The target was an ArnR1-like winged helix-turn-helix domain-containing protein from Planctomycetia: MNRLLPKPQRSVLRTFHQYLMEPREMLCFWGAGWDKHHLALEELVEKELLVREKRPGAYSLTKAGFEMMRECERTGA

The starting binder was an antibody Fv: VH: EVKLEESGGGLVQPGGSMKLSCAASGFTFSSSPMDWVRQSPEKGLEWVAEIRSKSYNYATNYAESVKGRFTISRDDSRSVVYLQMNNLKPEDTGIYYCTGNHFAYWGQGTTLTVSS VL: DIVLTQSPASLAVSLGQRATISCRASESVEERSANWLNWFQQKAGQPPKFLIYAASKLQSGVPARFSGSGSGTDFSLIIHPVEEDDTAVYFCQQVVGDPHTFGGGTKLEIK

The two are predicted to dock like this:
Amino acid sequence: MNRLLPKPQRSVLRTFHQYLMEPREMLCFWGAGWDKHHLALEELVEKELLVREKRPGAYSLTKAGFEMMRECERTGA
Amino acid sequence: EVKLEESGGGLVQPGGSMKLSCAASGFTFSSSPMDWVRQSPEKGLEWVAEIRSKSYNYATNYAESVKGRFTISRDDSRSVVYLQMNNLKPEDTGIYYCTGNHFAYWGQGTTLTVSS
Amino acid sequence: DIVLTQSPASLAVSLGQRATISCRASESVEERSANWLNWFQQKAGQPPKFLIYAASKLQSGVPARFSGSGSGTDFSLIIHPVEEDDTAVYFCQQVVGDPHTFGGGTKLEIK
């Protein structure tokens, strides 16, 4: 518990949860969503919680990212 | 406020060249793909070219009808995208829109007329 | 190329009613659970305005009376209730194929 994700990264994972995303499913962040989230998206890629897809602005959860998303929802973080 | 402003259009003879510029502000230009889309009464909306961000190694792609004649480029430090158009044909006539952030933002367009 | 066929070519709808605009793709625009289809509004003398992406996702600042549905090859843009400001041409676009392609447009008039 000593490594809570920063708020912008938690907001991205909450977005995946809101769309009921499973690993390997793609979610696109375009327009206002890209402007808001692009830094956090790339940080989550560096942490291996997301995969940057070939299509610009599209991302998918890794298995670790999916588990982290669920953990954030259980704790209300 | 998001703003895209195209310039460089005008009248040109077949076989001529023209370079369009698009100045961008108010959004994440350097991390966004940029595209050119043209519009004419005969063909409607036509995608012309794409240039991706640094994260995608500035990869480019072109419509087959312009491949080899048109070159898209960008300058992230100035937030400008360009379209160099060579060997212009009457079929290239239309309004050229600069569009960014996955087609979410559009400029007002600049008109290119290719006619003798 | 993926051909997008819009129908109808034009329609007139009474103020406050429902407008439905269809877009049919010659090939599926679905990839890994995402439907790569956008909707745009274009008013006379203006550039296209981004309304909906990924078939059903509403761009920030677009009124909730706009919605999109469909998957694979068959898509709809729904405007309910229709307002006078909605007089425009509406275009669908697919971004799964190379090249990206647009529909021919549907003209909406408020009668």

The site spanned a loop running from Arg24 to Gly31, the helical residues Trp34, Asp35 and His38, and a strand and loop from Arg52 to Ala58. Binder residues carry H: (heavy chain) or L: (light chain) and are numbered sequentially along each chain; unprefixed residues belong to the target. All structures and effects were computed, not measured. Each trial was compared with the reference, the best design up to that point.

Trial 1 combined H:threonine 28 to proline with H:asparagine 101 to valine. Both original residues hydrogen-bonded to Asp35, the threonine also to Trp34 and the asparagine to the Gly31 backbone. The edits were predicted to make the binder far less sticky, and no reliable complex emerged. Neither new side chain can hydrogen-bond, a plausible cause, though their effects were not separated.

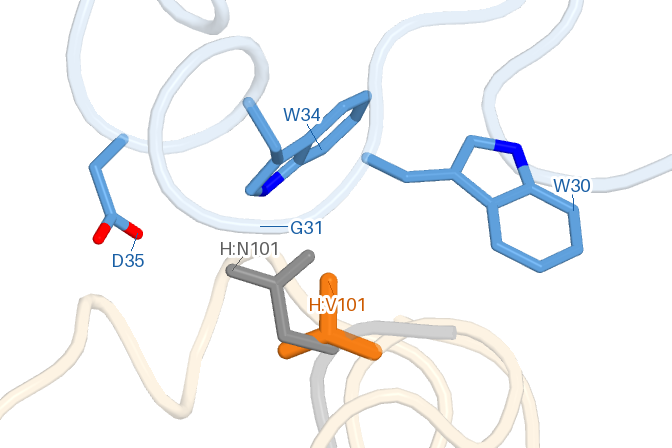
H:asparagine 101 to valine near Gly31, Trp34 and Asp35, with the old side chain gray, the new one orange and target residues blue. These views use one predicted model apiece and draw its polar contacts as dashes; the discussion ignores those that don't recur across predictions.

Trial 2 paired H:serine 55 to arginine with L:lysine 57 to tyrosine. The serine grazed Arg52, and the lysine lay against Tyr19. The predicted consequence was weakened binding. L:Tyr57 added contact with Leu27, while H:Arg55 formed a salt bridge with Glu42 but sat close to Arg52, where repulsion may have offset the gains.

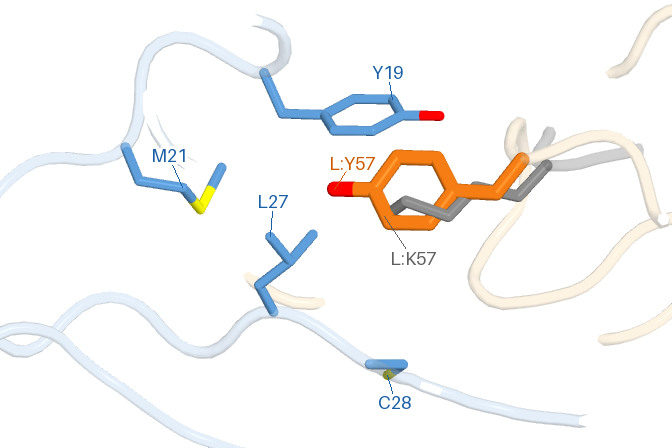
L:lysine 57 to tyrosine near Tyr19 and Leu27.

Trial 3 made H:phenylalanine 27 to tyrosine and L:arginine 32 to serine. The phenylalanine only brushed Asp35, whereas the arginine hydrogen-bonded to the Arg24 and Met26 backbones and formed a salt bridge with Glu53. The variant looked like a far worse binder in the prediction, with an uncertain placement. Serine lacks arginine's reach and charge, but either edit could have been responsible.

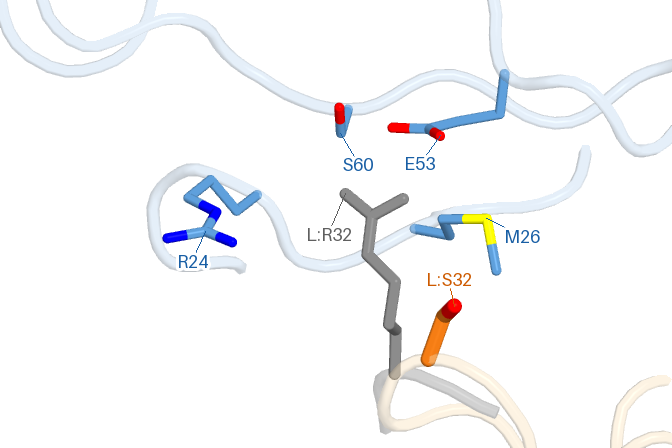
L:arginine 32 to serine near Arg24, Met26 and Glu53.

Trial 4 changed the same Glu53 partner alone, L:arginine 32 to lysine. The computed effect on binding was unfavorable. Lysine kept the salt bridge and Met26 contacts but lost the hydrogen bond to the Arg24 backbone, and some heavy-chain contacts also lapsed. Charge alone therefore seemed insufficient; arginine's branched tip can serve several partners at once.

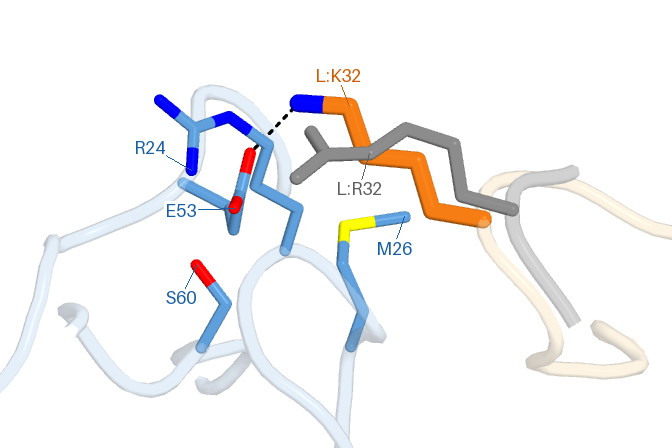
L:arginine 32 to lysine near Arg24, Met26 and Glu53.

Trial 5 joined H:phenylalanine 27 to isoleucine, at the edge of Asp35, with L:serine 33 to proline, where the serine hydrogen-bonded to Glu25. The pair was predicted to leave the binder much less sticky, without a dependable binding geometry. Proline removes the hydroxyl and constrains the backbone, although the isoleucine may also have disturbed its own loop.

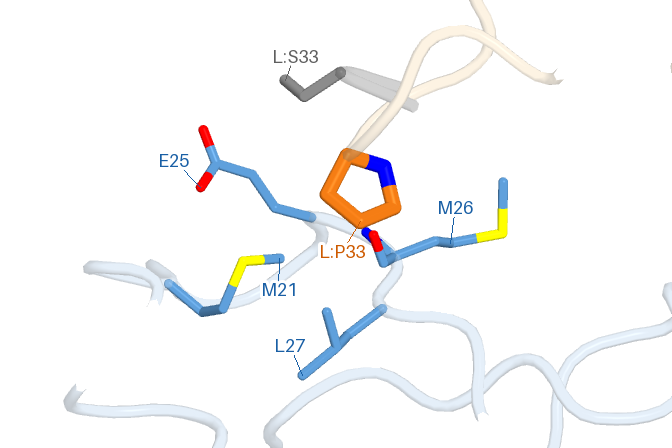
L:serine 33 to proline near Glu25 and Met26, with the variant laid onto the earlier design's pose.

Trial 6 tested H:histidine 102 to tryptophan. This CDR-H3 histidine sat among Trp30, Trp34 and Pro56, hydrogen-bonding to Trp30 and the Pro56 backbone. Greatly weakened binding was predicted. The tryptophan still touched Trp30 and Pro56 but lost both hydrogen bonds and the Trp34 contact, and H:Thr28 lost its bonds to Asp35. The larger ring probably shifted the surrounding interface.

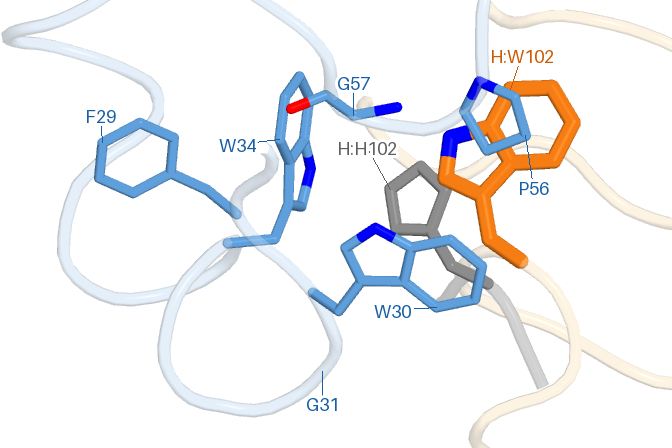
H:histidine 102 to tryptophan among Trp30, Trp34 and Pro56.

Trial 7 combined H:tyrosine 56 to phenylalanine with L:asparagine 38 to tyrosine. The original tyrosine rested on Arg52, Lys54 and Pro56 and hydrogen-bonded to the Glu53 backbone; the asparagine skimmed Trp30. The modelled variant appeared a much poorer binder than the reference and had no convincing placement. A lost hydroxyl or added bulk beside Trp30 could each explain this.

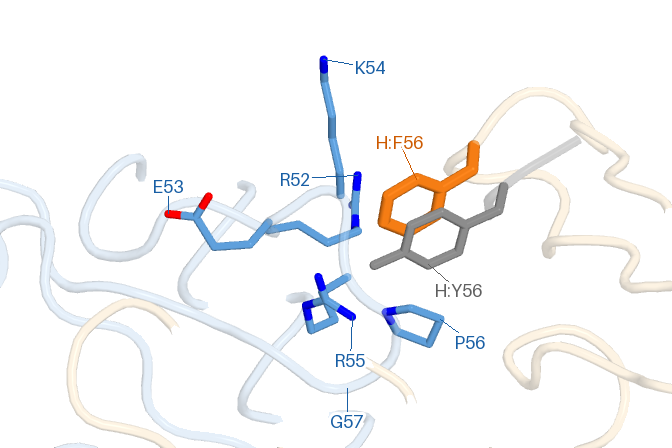
H:tyrosine 56 to phenylalanine near Arg52, Glu53, Lys54 and Pro56.

Trial 8 isolated L:asparagine 38 to tyrosine, beside Trp30. Its computed effect on binding was strongly unfavorable, again without a reliable complex. There was probably too little room for a ring. Because this edit sufficed, the previous trial said little about H:Phe56.

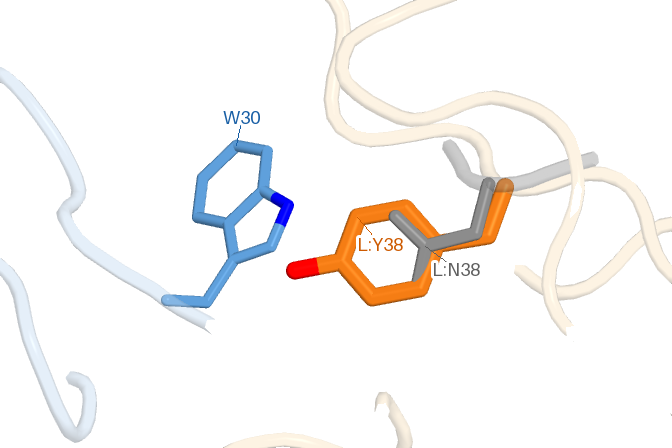
L:asparagine 38 to tyrosine beside Trp30.

Trial 9 paired H:serine 31 to lysine with L:arginine 32 to glutamine. The serine hydrogen-bonded to Trp34, and the arginine linked Arg24, Met26 and Glu53. The edits rendered the binder far less sticky in the prediction, and its position was unresolved. Glutamine cannot form the salt bridge and lysine may have crowded Trp34, but neither was tested alone.

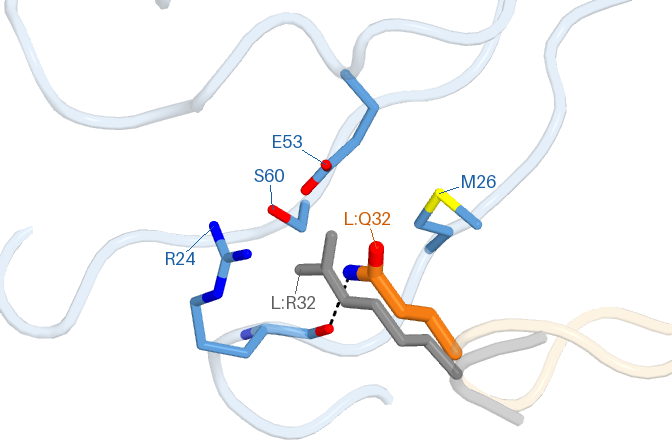
L:arginine 32 to glutamine near Arg24, Met26 and Glu53.

Trial 10 changed L:serine 33 to aspartate, replacing a hydrogen-bond partner of Glu25. The expected consequence was sharply weakened binding, and no trustworthy complex was obtained. Like proline, aspartate lacks the hydroxyl donor, and it would also bring a negative charge next to the glutamate.

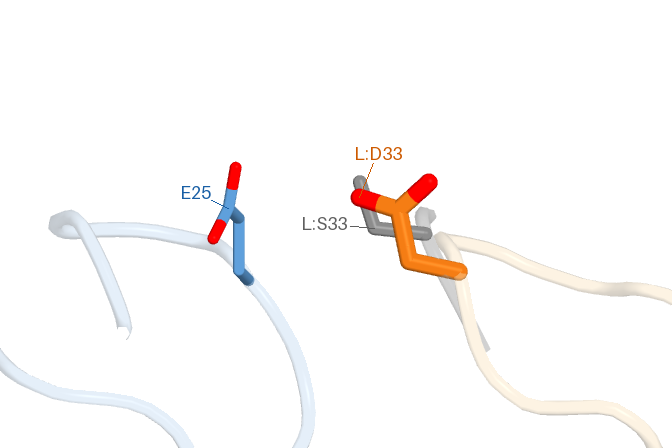
L:serine 33 to aspartate beside Glu25.

Trial 11 made H:threonine 28 to aspartate and L:histidine 100 to phenylalanine. The threonine touched Trp34, Asp35 and His38, while the histidine had no consistent target contact. The variant looked like a better binder in the prediction and became the reference, carrying both edits forward. H:Asp28 gave up Trp34 and Asp35 but hydrogen-bonded to His38, a suitable partner for a carboxylate. L:Phe100 just reached Arg55, and H:His102 gained contact with Gly57. The benefit could not be assigned to either edit.

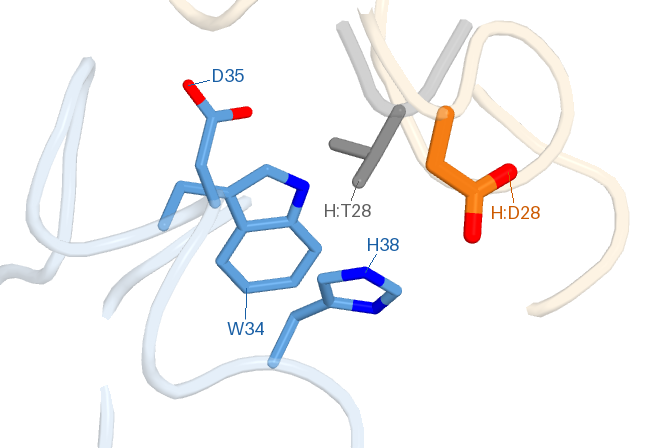
H:threonine 28 to aspartate near Trp34, Asp35 and His38.

Trial 12 tested L:valine 95 to isoleucine. This CDR-L3 valine lay against Trp30, and its backbone hydrogen-bonded to Arg55. The computed effect on binding was markedly unfavorable. Isoleucine kept both interactions, and only the contact between H:His102 and Gly57 disappeared. Tight packing was possible, but the contacts did not explain so large a change.

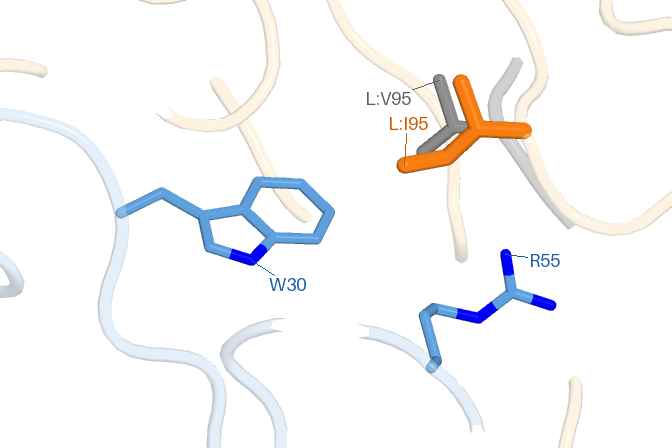
L:valine 95 to isoleucine near Trp30 and Arg55.

Trial 13 changed L:glutamate 31 to isoleucine. The glutamate touched Met26 and formed a salt bridge with Arg55. The edit was predicted to make the binder far less sticky, with no dependable placement. A nonpolar side chain probably suited the neighborhood of this positive charge poorly.

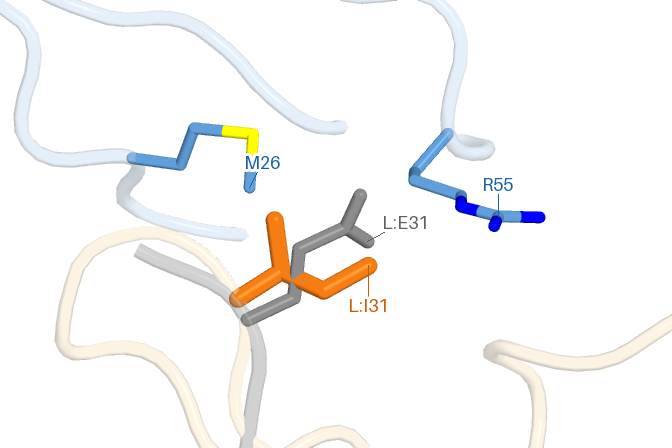
L:glutamate 31 to isoleucine near Met26 and Arg55.

Trial 14 changed L:tryptophan 36 to phenylalanine. This CDR-L1 ring contacted Met26, Cys28, Trp30, Arg55 and Ala58. The predicted consequence was strengthened binding, and the variant became the reference. Phenylalanine retained the same partners, and H:His102 regained a hydrogen bond to the Pro56 backbone, although H:Ser31 packed less against Trp34. The smaller ring may have let this largely nonpolar patch settle more closely.

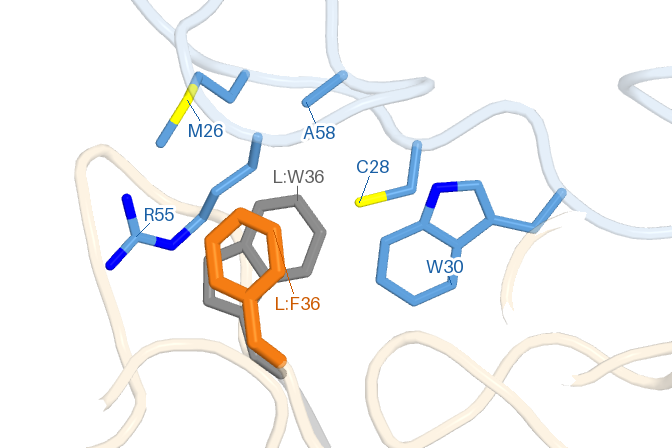
L:tryptophan 36 to phenylalanine among Met26, Cys28, Trp30, Arg55 and Ala58.

Trial 15 tested H:histidine 102 to phenylalanine. The histidine now touched Trp30, Trp34, Pro56 and Gly57 and bonded to the Pro56 backbone. The modelled variant looked like a worse binder than the reference. Phenylalanine preserved that packing but lost the hydrogen bond. With the tryptophan result, this suggested that the position needed a compact ring with a well-placed donor.

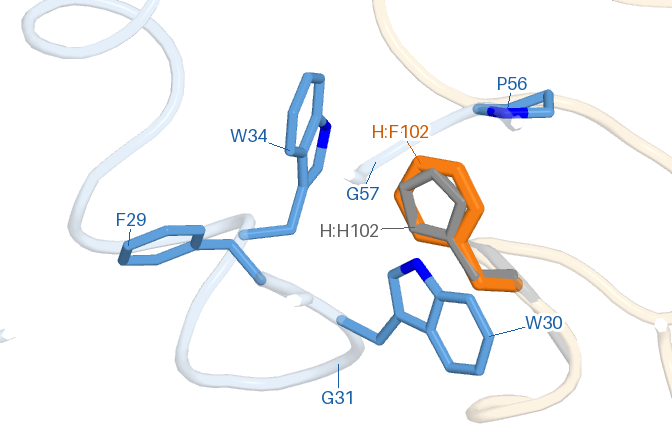
H:histidine 102 to phenylalanine among Trp30, Trp34, Pro56 and Gly57.

Trial 16 changed L:tyrosine 53 to lysine, at a framework position resting on Cys28 and Trp30. The computed effect on binding was highly unfavorable, and the complex was poorly defined. A flexible, charged chain was probably a poor substitute for a flat ring on this nonpolar surface.

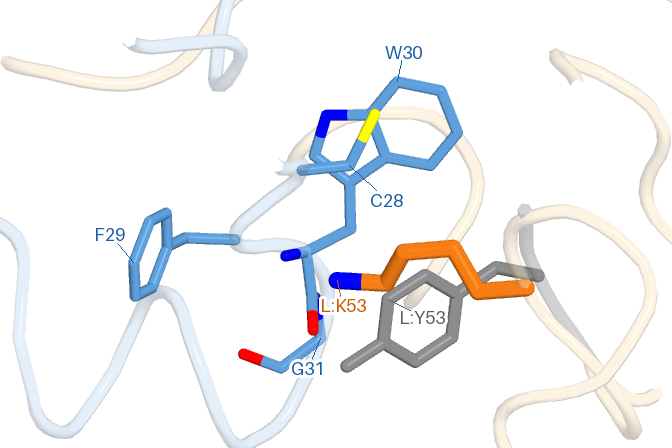
L:tyrosine 53 to lysine near Cys28 and Trp30, with the variant laid onto the earlier design's pose.

Trial 17 combined H:serine 55 to phenylalanine with L:glutamate 31 to phenylalanine. In the reference, the serine touched Arg52 and the glutamate touched Met26, no longer bridging to Arg55. The edits were predicted to render the binder much less sticky. Both contacts survived and H:Phe55 also reached Glu42, so lost contacts offered no explanation. Nonpolar rings near charged residues may have been costly at either position.

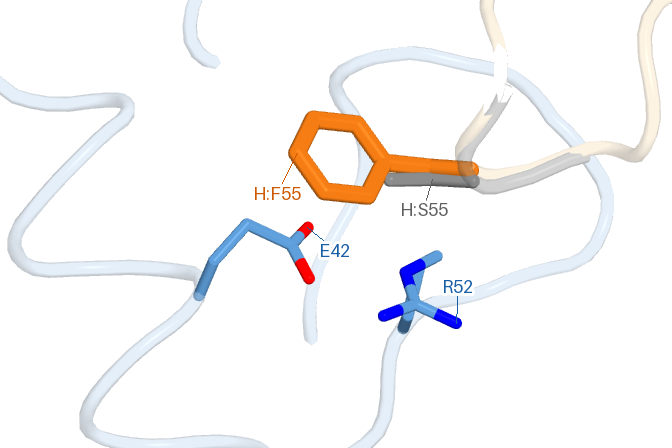
H:serine 55 to phenylalanine near Glu42 and Arg52.

The best design came from trial 14 and carried H:Asp28, L:Phe36 and L:Phe100. It was predicted to bind far better than the start, through a confidently modelled interface: VH: EVKLEESGGGLVQPGGSMKLSCAASGFDFSSSPMDWVRQSPEKGLEWVAEIRSKSYNYATNYAESVKGRFTISRDDSRSVVYLQMNNLKPEDTGIYYCTGNHFAYWGQGTTLTVSS VL: DIVLTQSPASLAVSLGQRATISCRASESVEERSANFLNWFQQKAGQPPKFLIYAASKLQSGVPARFSGSGSGTDFSLIIHPVEEDDTAVYFCQQVVGDPFTFGGGTKLEIK

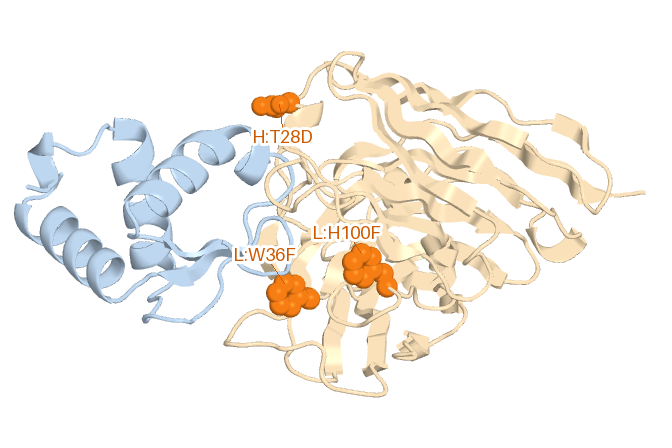
The final complex, with the target pale blue, the binder pale orange and side chains that differ from the start as orange spheres.

Overall, the predictions favored a close fit around Met26, Cys28, Trp30 and Pro56: phenylalanine at L:36, tyrosine at L:53, valine at L:95 and a hydrogen-bonding histidine at H:102. Around this core they favored arginine at L:32 for Glu53 and the Arg24 backbone, serine at L:33 for Glu25, and glutamate at L:31 near Arg55. Aspartate at H:28, facing His38, was favored only as tested, together with L:Phe100. H:Ser31, H:Tyr56 and H:Asn101 supplied further hydrogen bonds but were never edited alone. The changes to avoid, by these predictions, were extra bulk beside Trp30, a charged replacement for the ring at L:53, an acid next to Glu25 and nonpolar residues at L:31.